# Shaping a nanobody against a Streptomyces LexA family protein

Target sequence: MGCVIRLTARRLQILETITAHVAAHGVGPSIRELGGAVGLTSSSSVAHQLTQLERGGCLVRTGRAWSTAELTATAVRRLAASR

Starting nanobody: QVQLQESGGGLVQAGGSLRLSCAASGNISSIFAMGWYRQAPGKERELVASITSSGNTIYADSVKGRFTISRDNAKNTVYLQMNSLKPEDTAVYYCAATTLDIIASGYGRVSPFAYWGQGTQVTVSS

Modelled complex:
Amino acid sequence: MGCVIRLTARRLQILETITAHVAAHGVGPSIRELGGAVGLTSSSSVAHQLTQLERGGCLVRTGRAWSTAELTATAVRRLAASR
Amino acid sequence: QVQLQESGGGLVQAGGSLRLSCAASGNISSIFAMGWYRQAPGKERELVASITSSGNTIYADSVKGRFTISRDNAKNTVYLQMNSLKPEDTAVYYCAATTLDIIASGYGRVSPFAYWGQGTQVTVSS
């Protein structure tokens, strides 16, 4: 039932970047790494988007750091459908 | 199921270049990312580079600026251009692929790639 919020192009880009980083490294990107990858210059802008995705049911964290974020199953399906 | 076929390995002098290719066949529409890993004798397999089907790339620090990963979507082939090769780059290079389903299952906390080629030897002589 989660991840029913609107996935803008920016949000889809964020979800893909997290997924790619986890695939390559086994952990998600830091805020700095993510901001560089998606073209957001402010750490607060990146953190805001991540918080909205988490509150919207698209991400869950296993710890405090954003590098522990994972896509929920519904978010994966929506990312797959957008491609 | 996905099959991966590498080519392009060989012997090259230090400072030289090689280009590896990896052609994917089978259920290729399910592939989220492809990449290259390498393993030198007595060492663990390590990521070299990966690329998603949308072009998002990741490189190991040891190869940044020297290696370039690219994808030809029409041929379902991924390339690794290796420039300024060093003896330390000597290894068996493996092509690998993964899907969103494998990633979502939590598979491969270390490496979620489930499909692997048989490997191609790259030897860099001094």
């Amino acid at each position: 039932m989660g991840c029913v919020i609107r996935l803008t192009a920016r949000r889809l880009q964020i979800l893909e970047t997290i997924t790619a980083h986890v695939a390559a490294h086994g952990v998600g990107p830091s805020i700095r790494e993510l901001g560089g990858a998606v073209g957001l210059t402010s750490s607060s802008s990146v953190a805001h988007q991540l918080t909205q995705l988490e509150r919207g049911g698209c991400l869950v964290r296993t710890g405090r750091a954003w590098s522990t974020a994972e896509l929920t199953a519904t978010a994966v399906r929506r990312l797959a459908a957008s491609r | 199921q996905v099959q991966l076929q590498e080519s392009g390995g060989g012997l090259v002098q230090a400072g030289g270049s090689l280009r590896l290719s990896c052609a994917a066949s089978g259920n290729i529409s399910s592939i989220f990312a492809m990449g290259w890993y390498r393993q030198a004798p007595g060492k663990e397999r390590e990521l070299v580079a990966s690329i998603t089907s949308s072009g998002n790339t990741i490189y190991a620090d040891s190869v940044k600026g020297r290696f370039t990963i690219s994808r030809d979507n029409a041929k379902n082939t991924v390339y690794l251009q290796m420039n300024s090769l060093k003896p330390e780059d000597t290894a068996v290079y493996y092509c690998a692929a993964t899907t969103l389903d494998i990633i979502a299952s939590g598979y491969g906390r270390v490496s979620p790639f489930a499909y692997w080629g048989q490997g191609t030897q790259v030897t860099v002589s001094s």

The site on the target, a LexA family protein from an unclassified Streptomyces, included a helical face from Gln13 to His25, a second helix carrying Val76, Leu79 and Ala80, and a short strand from Ala69 to Leu71. The starting nanobody addressed the first helix with all three CDRs, while its CDR3 also reached the second. Numbering runs sequentially along each chain, not by an antibody scheme.

All structures and binding effects were computed with a model, and none was measured. Each mutant of the nanobody was compared with the parent sequence, meaning the best design up to that point.

## CDR contacts along the helices

The first mutant was I58N+Y107V. Binder Ile58 had rested on target Ala20, His21, Ala24 and His25, while Tyr107 had no lasting contact. The pair was predicted to bind worse. No reliable binding geometry emerged, so neither mutation could be singled out.

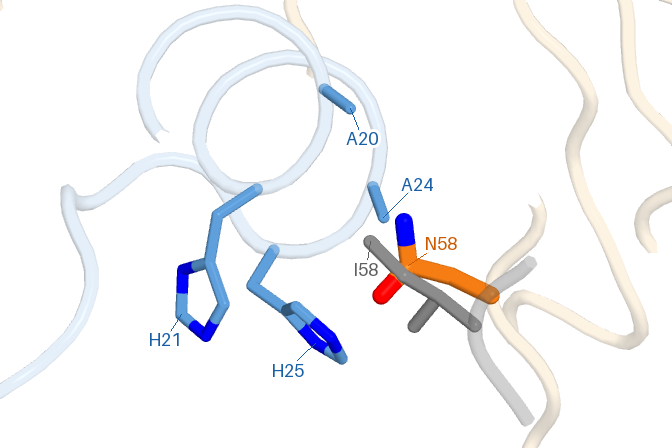
I58N beside target Ala20, His21, Ala24 and His25, with the old side chain gray, the new one orange and the target's residues blue. Only one of the repeated predictions is pictured each time, with dashes for its possible hydrogen bonds; the text follows the consensus of the predictions, so the two can differ.

In S54N+I103L+A104G, the binder gave up Ser54, hydrogen-bonded to target Glu16, along with Ile103, against Thr19 and Ala23, and Ala104, against Val76. These mutations were expected to hurt. Again the model could not place the nanobody with confidence, leaving the cause open.

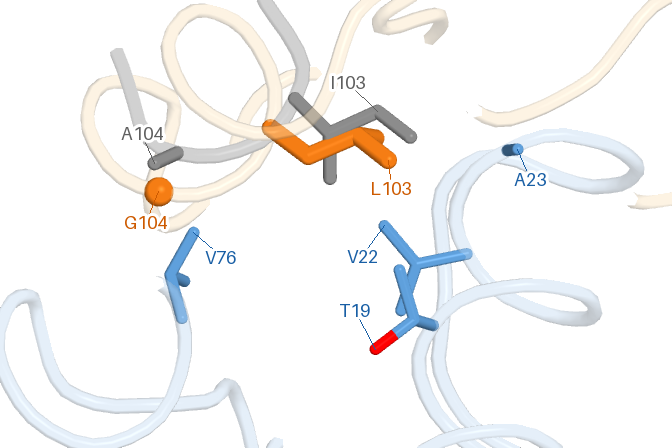
I103L and A104G near target Thr19, Val22, Ala23 and Val76.

A33I+N56L enlarged binder Ala33, which had no regular partner, and replaced Asn56, which only grazed target Glu16 and Thr17. This mutant was predicted to bind better and became the parent sequence. Ile33 reached target Ala20 and Leu56 settled against Thr17. Together they probably buried more of the helix face, whose small side chains left room for larger nonpolar partners.

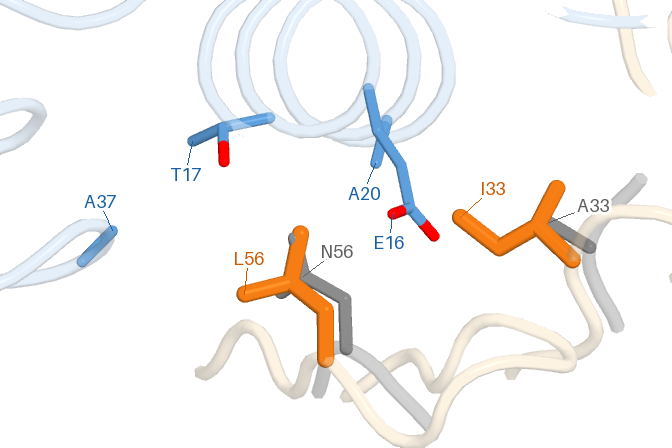
N56L and A33I with target Glu16, Thr17 and Ala20.

## CDR2, CDR3 and the edges of the site

In the new parent sequence, binder Tyr107 lay against target Glu70 and Leu71, whereas Val110 was out of contact. Y107N+V110K was computed to be favorable and was carried forward. Neither Asn107 nor Lys110 engaged the target consistently, so the contacts did not explain the gain.

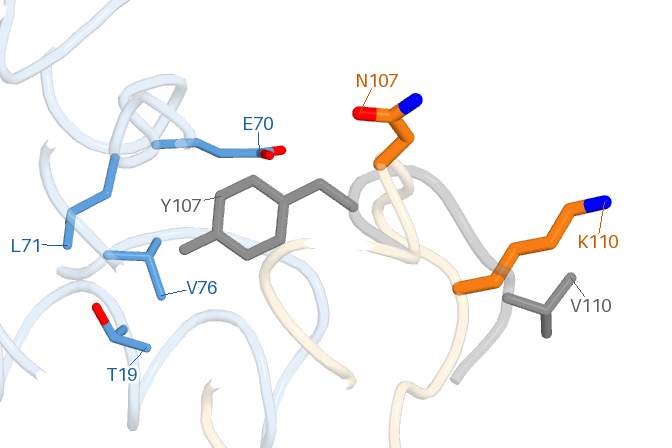
Y107N and V110K, with target Thr19, Glu70, Leu71 and Val76.

S53R+N107Y replaced binder Ser53, hydrogen-bonded to target Arg83, and restored tyrosine in place of the unengaged Asn107. It was predicted to destabilize the complex greatly. Tyr107 returned to Glu70 and Leu71, but Arg53 only brushed target Leu79, Ala80 and Ser82, and binder Phe32 lost Ala20 and Arg83. The long arginine may have disturbed this edge without finding hydrogen bonds of its own.

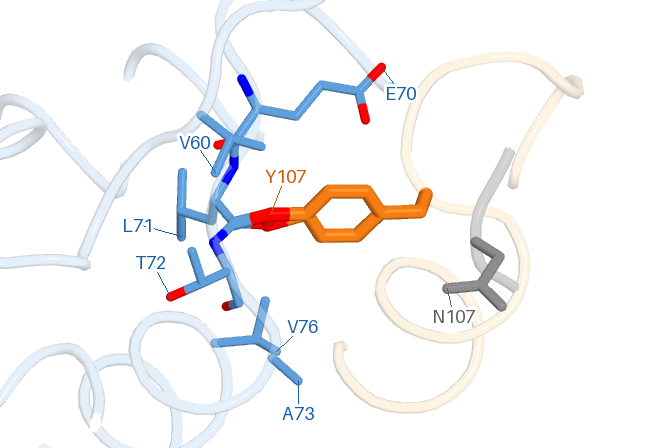
N107Y near target Glu70, Leu71, Thr72 and Val76.

A104R+N107Y paired the same tyrosine with a replacement for binder Ala104, the neighbor of target Val76. The mutant was predicted to bind far worse. Arg104 lay along target Ala73 and Val76, Tyr107 met Glu70, and binder Phe32 again lost Ala20 and Arg83. Burying part of an arginine without a hydrogen bond could have been costly, though the tyrosine might also have contributed.

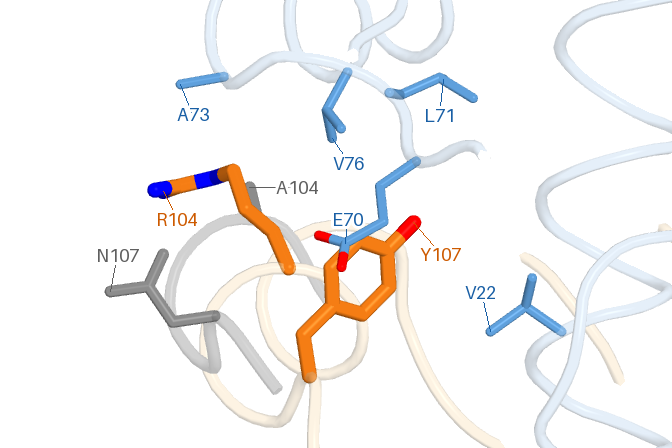
A104R and N107Y beside target Glu70, Leu71, Ala73 and Val76.

I58N+A104G revisited binder Ile58, on the target's Ala20 to His25 stretch, and Ala104, on Val76. The computed effect was about neutral, and the parent sequence stayed. Asn58 remained against Ala24 and hydrogen-bonded to His25, while Gly104 hardly reached Val76. The new bond perhaps offset lost packing; in this background, neither original side chain appeared essential.

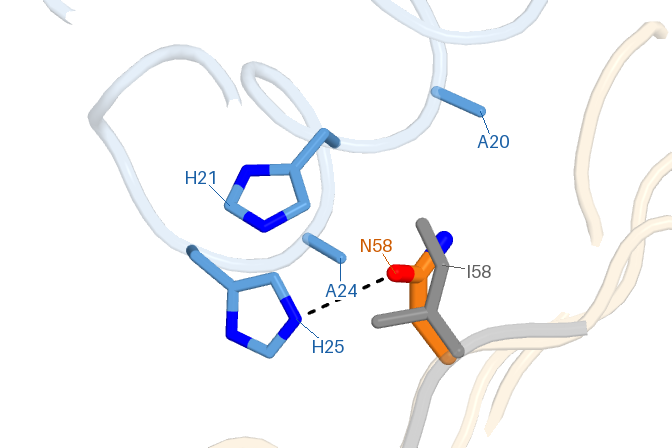
I58N facing target Ala20, His21, Ala24 and His25.

S53R+A104R+N107Y introduced both arginines at once, removing Ser53's bond to target Arg83 and Ala104's contact with Val76, and again replacing the free Asn107. The combination was expected to hurt. The nanobody shifted, with Arg53 bonding to the target backbone at Ala80, and both Arg104 and Tyr107 to the backbone at Leu71. These bonds may explain why the predicted penalty was smaller than for either arginine alone with Tyr107.

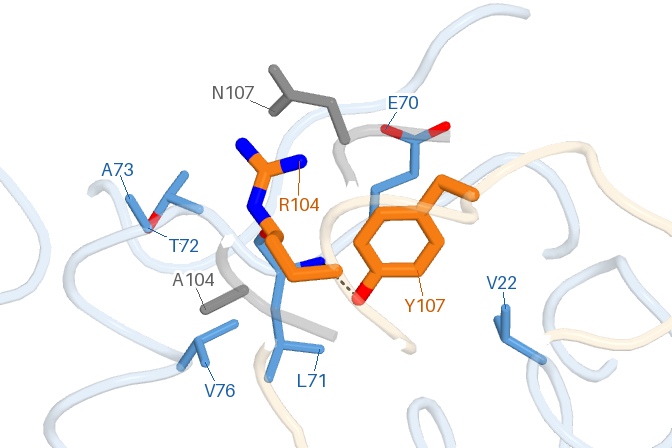
A104R and N107Y around target Val22, Glu70, Leu71, Thr72 and Val76.

S53R+S54G+L56I+A104R made the same arginine substitutions while leaving Asn107 in place. It also changed binder Ser54, bonded to target Glu16, and Leu56, then against Glu16 and Thr17. This set was predicted to stabilize the complex and became the parent sequence.

The nanobody adopted a shifted position. Arg53 bonded to the target backbone at Leu79, Ala80 and Ser82, while Arg104 bonded to that of Leu71 and lay along Thr72, Ala73 and Val76. Gly54 held Glu16 through its own backbone, and Ile56 kept leucine's partners. Arginine suits exposed carbonyls at helix ends and strand edges, and the altered CDR2 may have eased the fit, but no mutation could be credited alone.

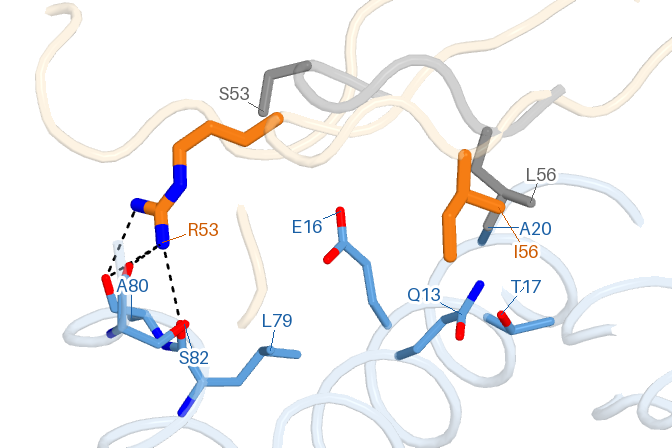
L56I and S53R with target Glu16, Thr17, Leu79, Ala80 and Ser82.

## The middle of the site and its flanks

I102V+R104Y+G108W+F113K altered CDR3. Binder Ile102 had been free, Arg104 bonded to target Leu71, Gly108 skimmed Gly26, and Phe113 rested on Ala23. Binding was predicted to be worse. Trp108 found target Val22 and binder Arg109 formed a salt bridge with Glu70, but Tyr104 scarcely met Val76, Lys113 left Ala23, and binder Leu100 lost Thr19 and Val76. Peripheral gains apparently could not repay these losses.

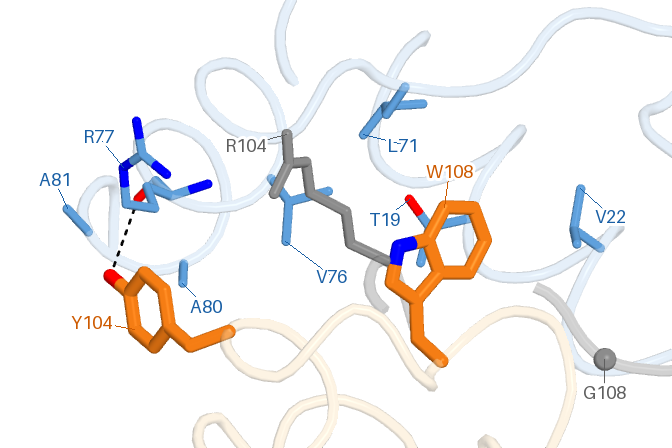
R104Y and G108W near target Thr19, Val22, Leu71 and Val76, with the old binder overlaid on the new pose.

F32L+T52I changed two binder residues that met target Glu16: Phe32, which also touched Leu79, and Thr52, which donated a hydrogen bond and also touched Ala20. The result was computed to be strongly unfavorable, with no dependable docking arrangement. Isoleucine cannot offer a carboxylate a hydroxyl, and leucine covers less surface than phenylalanine, so either loss was a plausible cause.

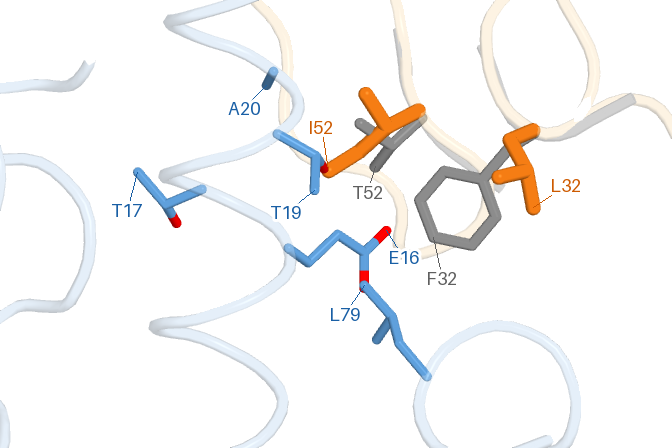
T52I and F32L near target Glu16, Ala20 and Leu79, with the mutant overlaid on the parent sequence's pose.

R53S+G54S+I56N+R104Y restored the original CDR2 and put tyrosine at 104. Binder Arg53 and Arg104 had held the target backbone, Gly54 had bonded to Glu16, and Ile56 had covered Glu16 and Thr17. The mutant was expected to hurt considerably. Ser54, Asn56 and Tyr104 bonded to target Glu16, Thr17 and Thr19, respectively, while Ser53 only grazed Arg83. These polar contacts seemed poor substitutes for the arginines' reach and isoleucine's packing.

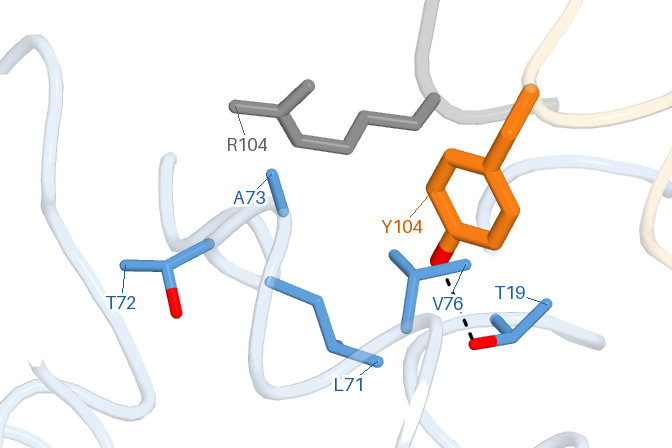
R104Y among target Thr19, Leu71, Thr72, Ala73 and Val76.

R53S+R104A+S105R removed both backbone-binding arginines and placed one at binder Ser105, which had no partner. It was predicted to destabilize the complex. Ser53 made only glancing contact with target Glu16 and Arg83, Ala104 kept just Val76, and Arg105 found nothing to hold. Arginine's placement therefore seemed to matter more than its charge alone.

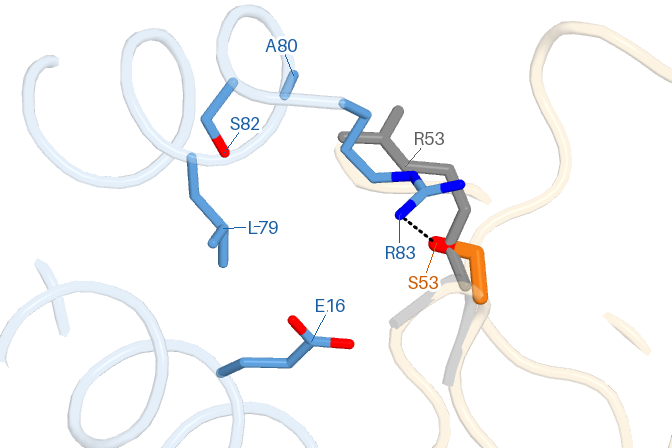
R53S with target Glu16, Leu79, Ala80, Ser82 and Arg83.

F32W+T52S+G108S+F113D returned to the binder's Phe32 and Thr52 at target Glu16, and also changed Gly108, near Gly26, and Phe113, on Ala23. Predicted binding was essentially unchanged, so the parent sequence was retained. Trp32 spread across target Glu16, Leu79, Ala80 and Arg83 and bonded to Thr19, while Ser52 preserved the Glu16 bond. Ser108 and Asp113 were unengaged, and binder Arg53 traded its backbone bonds for contact with Arg83. Keeping an aromatic ring and a hydroxyl may have set this mutant apart from F32L+T52I.

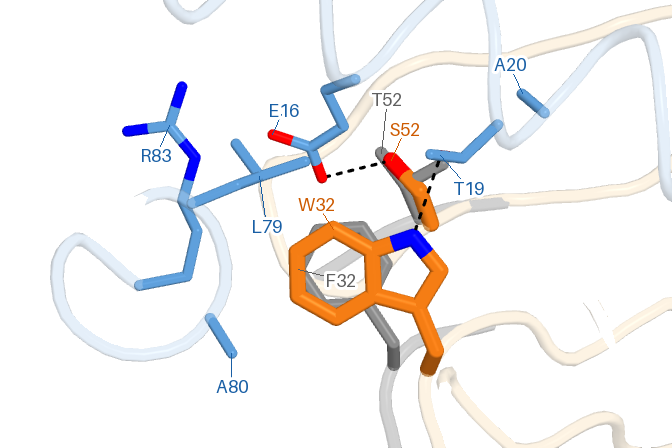
F32W and T52S with target Glu16, Thr19, Ala20, Leu79, Ala80 and Arg83.

Binder Leu100 sat between the helices, touching target Thr19, Val76, Leu79 and Ala80. L100F+N107D+P112L+F113M replaced it, the free Asn107, and Pro112 and Phe113, both on target Ala23. A large destabilization of the complex was predicted. Phe100 kept only Leu79 and Ala80, Asp107 and Leu112 made faint contact with Glu70 and Ala23, and Met113 was disengaged. Binder Arg104 also lost its Leu71 bond. A rigid ring may have fitted the groove poorly, although the other mutations clouded that inference.

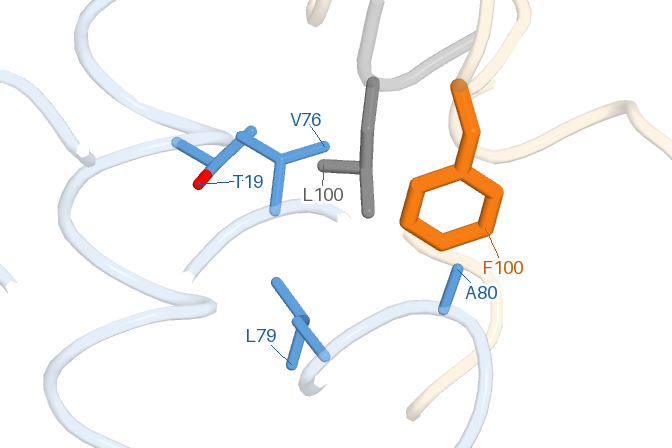
L100F among target Thr19, Val76, Leu79 and Ala80.

L100H+R104Y changed the same groove-filling leucine along with binder Arg104, the partner of the target's Leu71 backbone. This pair too was predicted to bind much worse. His100 retained only Val76 and Ala80, and Tyr104 leaned on Leu71 and Val76 without a hydrogen bond. A polar ring was probably ill suited to this largely nonpolar groove, and tyrosine again did not reproduce arginine's bond.

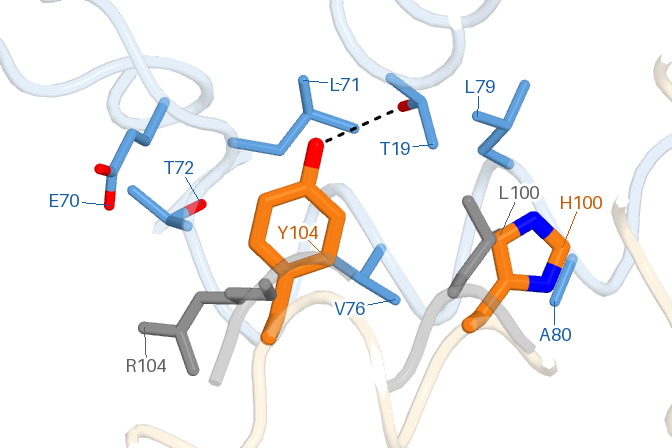
R104Y and L100H with target Thr19, Leu71, Val76, Leu79 and Ala80.

R53S+S111D+A114G took binder Arg53 from the target backbone around Ala80 and changed Ser111 and Ala114, neither in regular contact. The mutations were computed to be very unfavorable. Ser53 bonded to target Arg83, and Asp111 and Gly114 stayed clear of the target. Binder Leu100 lost Thr19, and Ile103 lost Val22 and Ala23. Losing the arginine may have reseated the nanobody, or the other mutations may have reshaped CDR3.

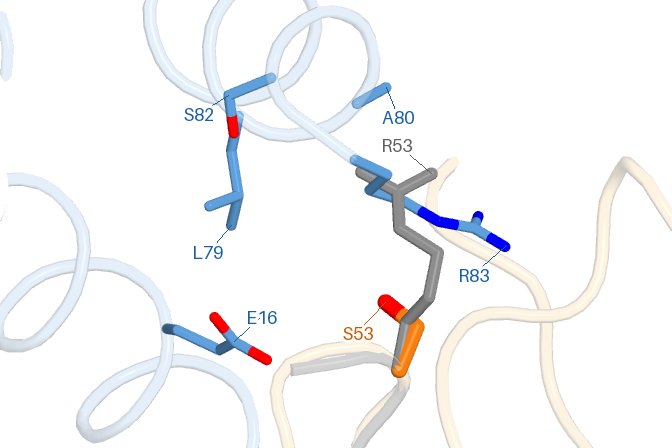
R53S near target Leu79, Ala80, Ser82 and Arg83.

S29F+N107Y+S111N replaced binder Ser29, Asn107 and Ser111, all without stable target partners. It was expected to help and was kept. Phe29 and Asn111 remained out of contact, but Tyr107 lay against target Val22, Thr68 and Glu70 and bonded to the backbone of Ser67 and Thr68. Binder Arg53 exchanged its backbone bonds for contact with Arg83. Tyrosine had earlier sat toward Glu70 and Leu71 in less favorable designs, so this new seat was a likely, though unisolated, source of the gain.

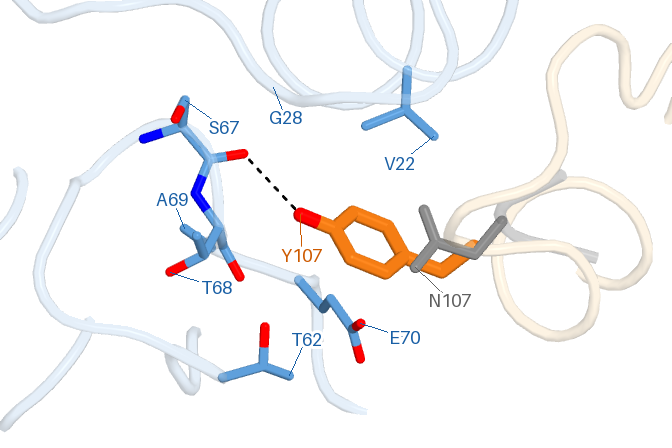
N107Y with target Val22, Ser67, Thr68 and Glu70.

## The assembled interface

That mutant was the best overall, predicted to bind far better than the start and with a confidently modelled interface. It carried S29F+A33I+S53R+S54G+N56I+A104R+V110K+S111N, with the original tyrosine back at 107.

Final sequence: QVQLQESGGGLVQAGGSLRLSCAASGNIFSIFIMGWYRQAPGKERELVASITRGGITIYADSVKGRFTISRDNAKNTVYLQMNSLKPEDTAVYYCAATTLDIIRSGYGRKNPFAYWGQGTQVTVSS

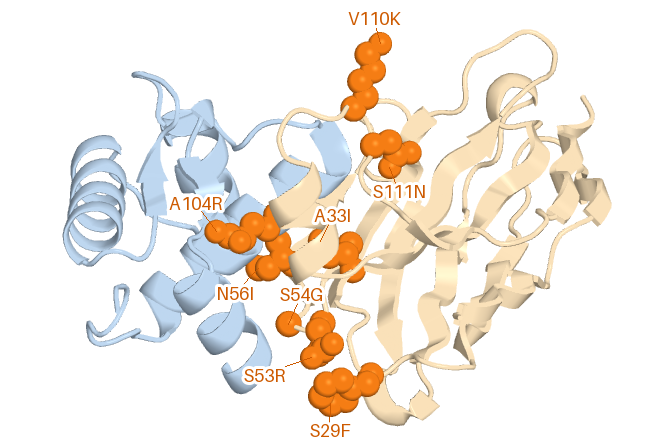
The final complex, with the target pale blue, the binder pale orange and side chains that differ from the start shown as orange spheres.

## What the target wanted from a binder

The predictions favored a nonpolar center, with binder Leu100 between the target helices and Ile103 against Thr19, Val22 and Ala23. Along the first helix they favored aliphatic side chains at binder positions 33 and 56. Around target Glu16 they favored an aromatic residue at 32, a small hydroxyl-bearing residue at 52, and Gly54 bonding through its backbone.

At the edges, the favored designs held Arg53 near the target's C-terminus and Arg104 at the Leu71 backbone, introduced together with the CDR2 changes. Arg53's particular backbone bonds appeared dispensable, and Tyr107 was favored only where it reached target Ser67 and Thr68. Binder positions 58 and 113 tolerated some polar replacements.

The predictions argued against rings at 100, tyrosine at 104, returning to serine at 53 once both arginines were present, and giving up the ring at 32 together with the hydroxyl at 52. Because every mutant combined several mutations, these preferences were inferences tied to the surrounding sequence.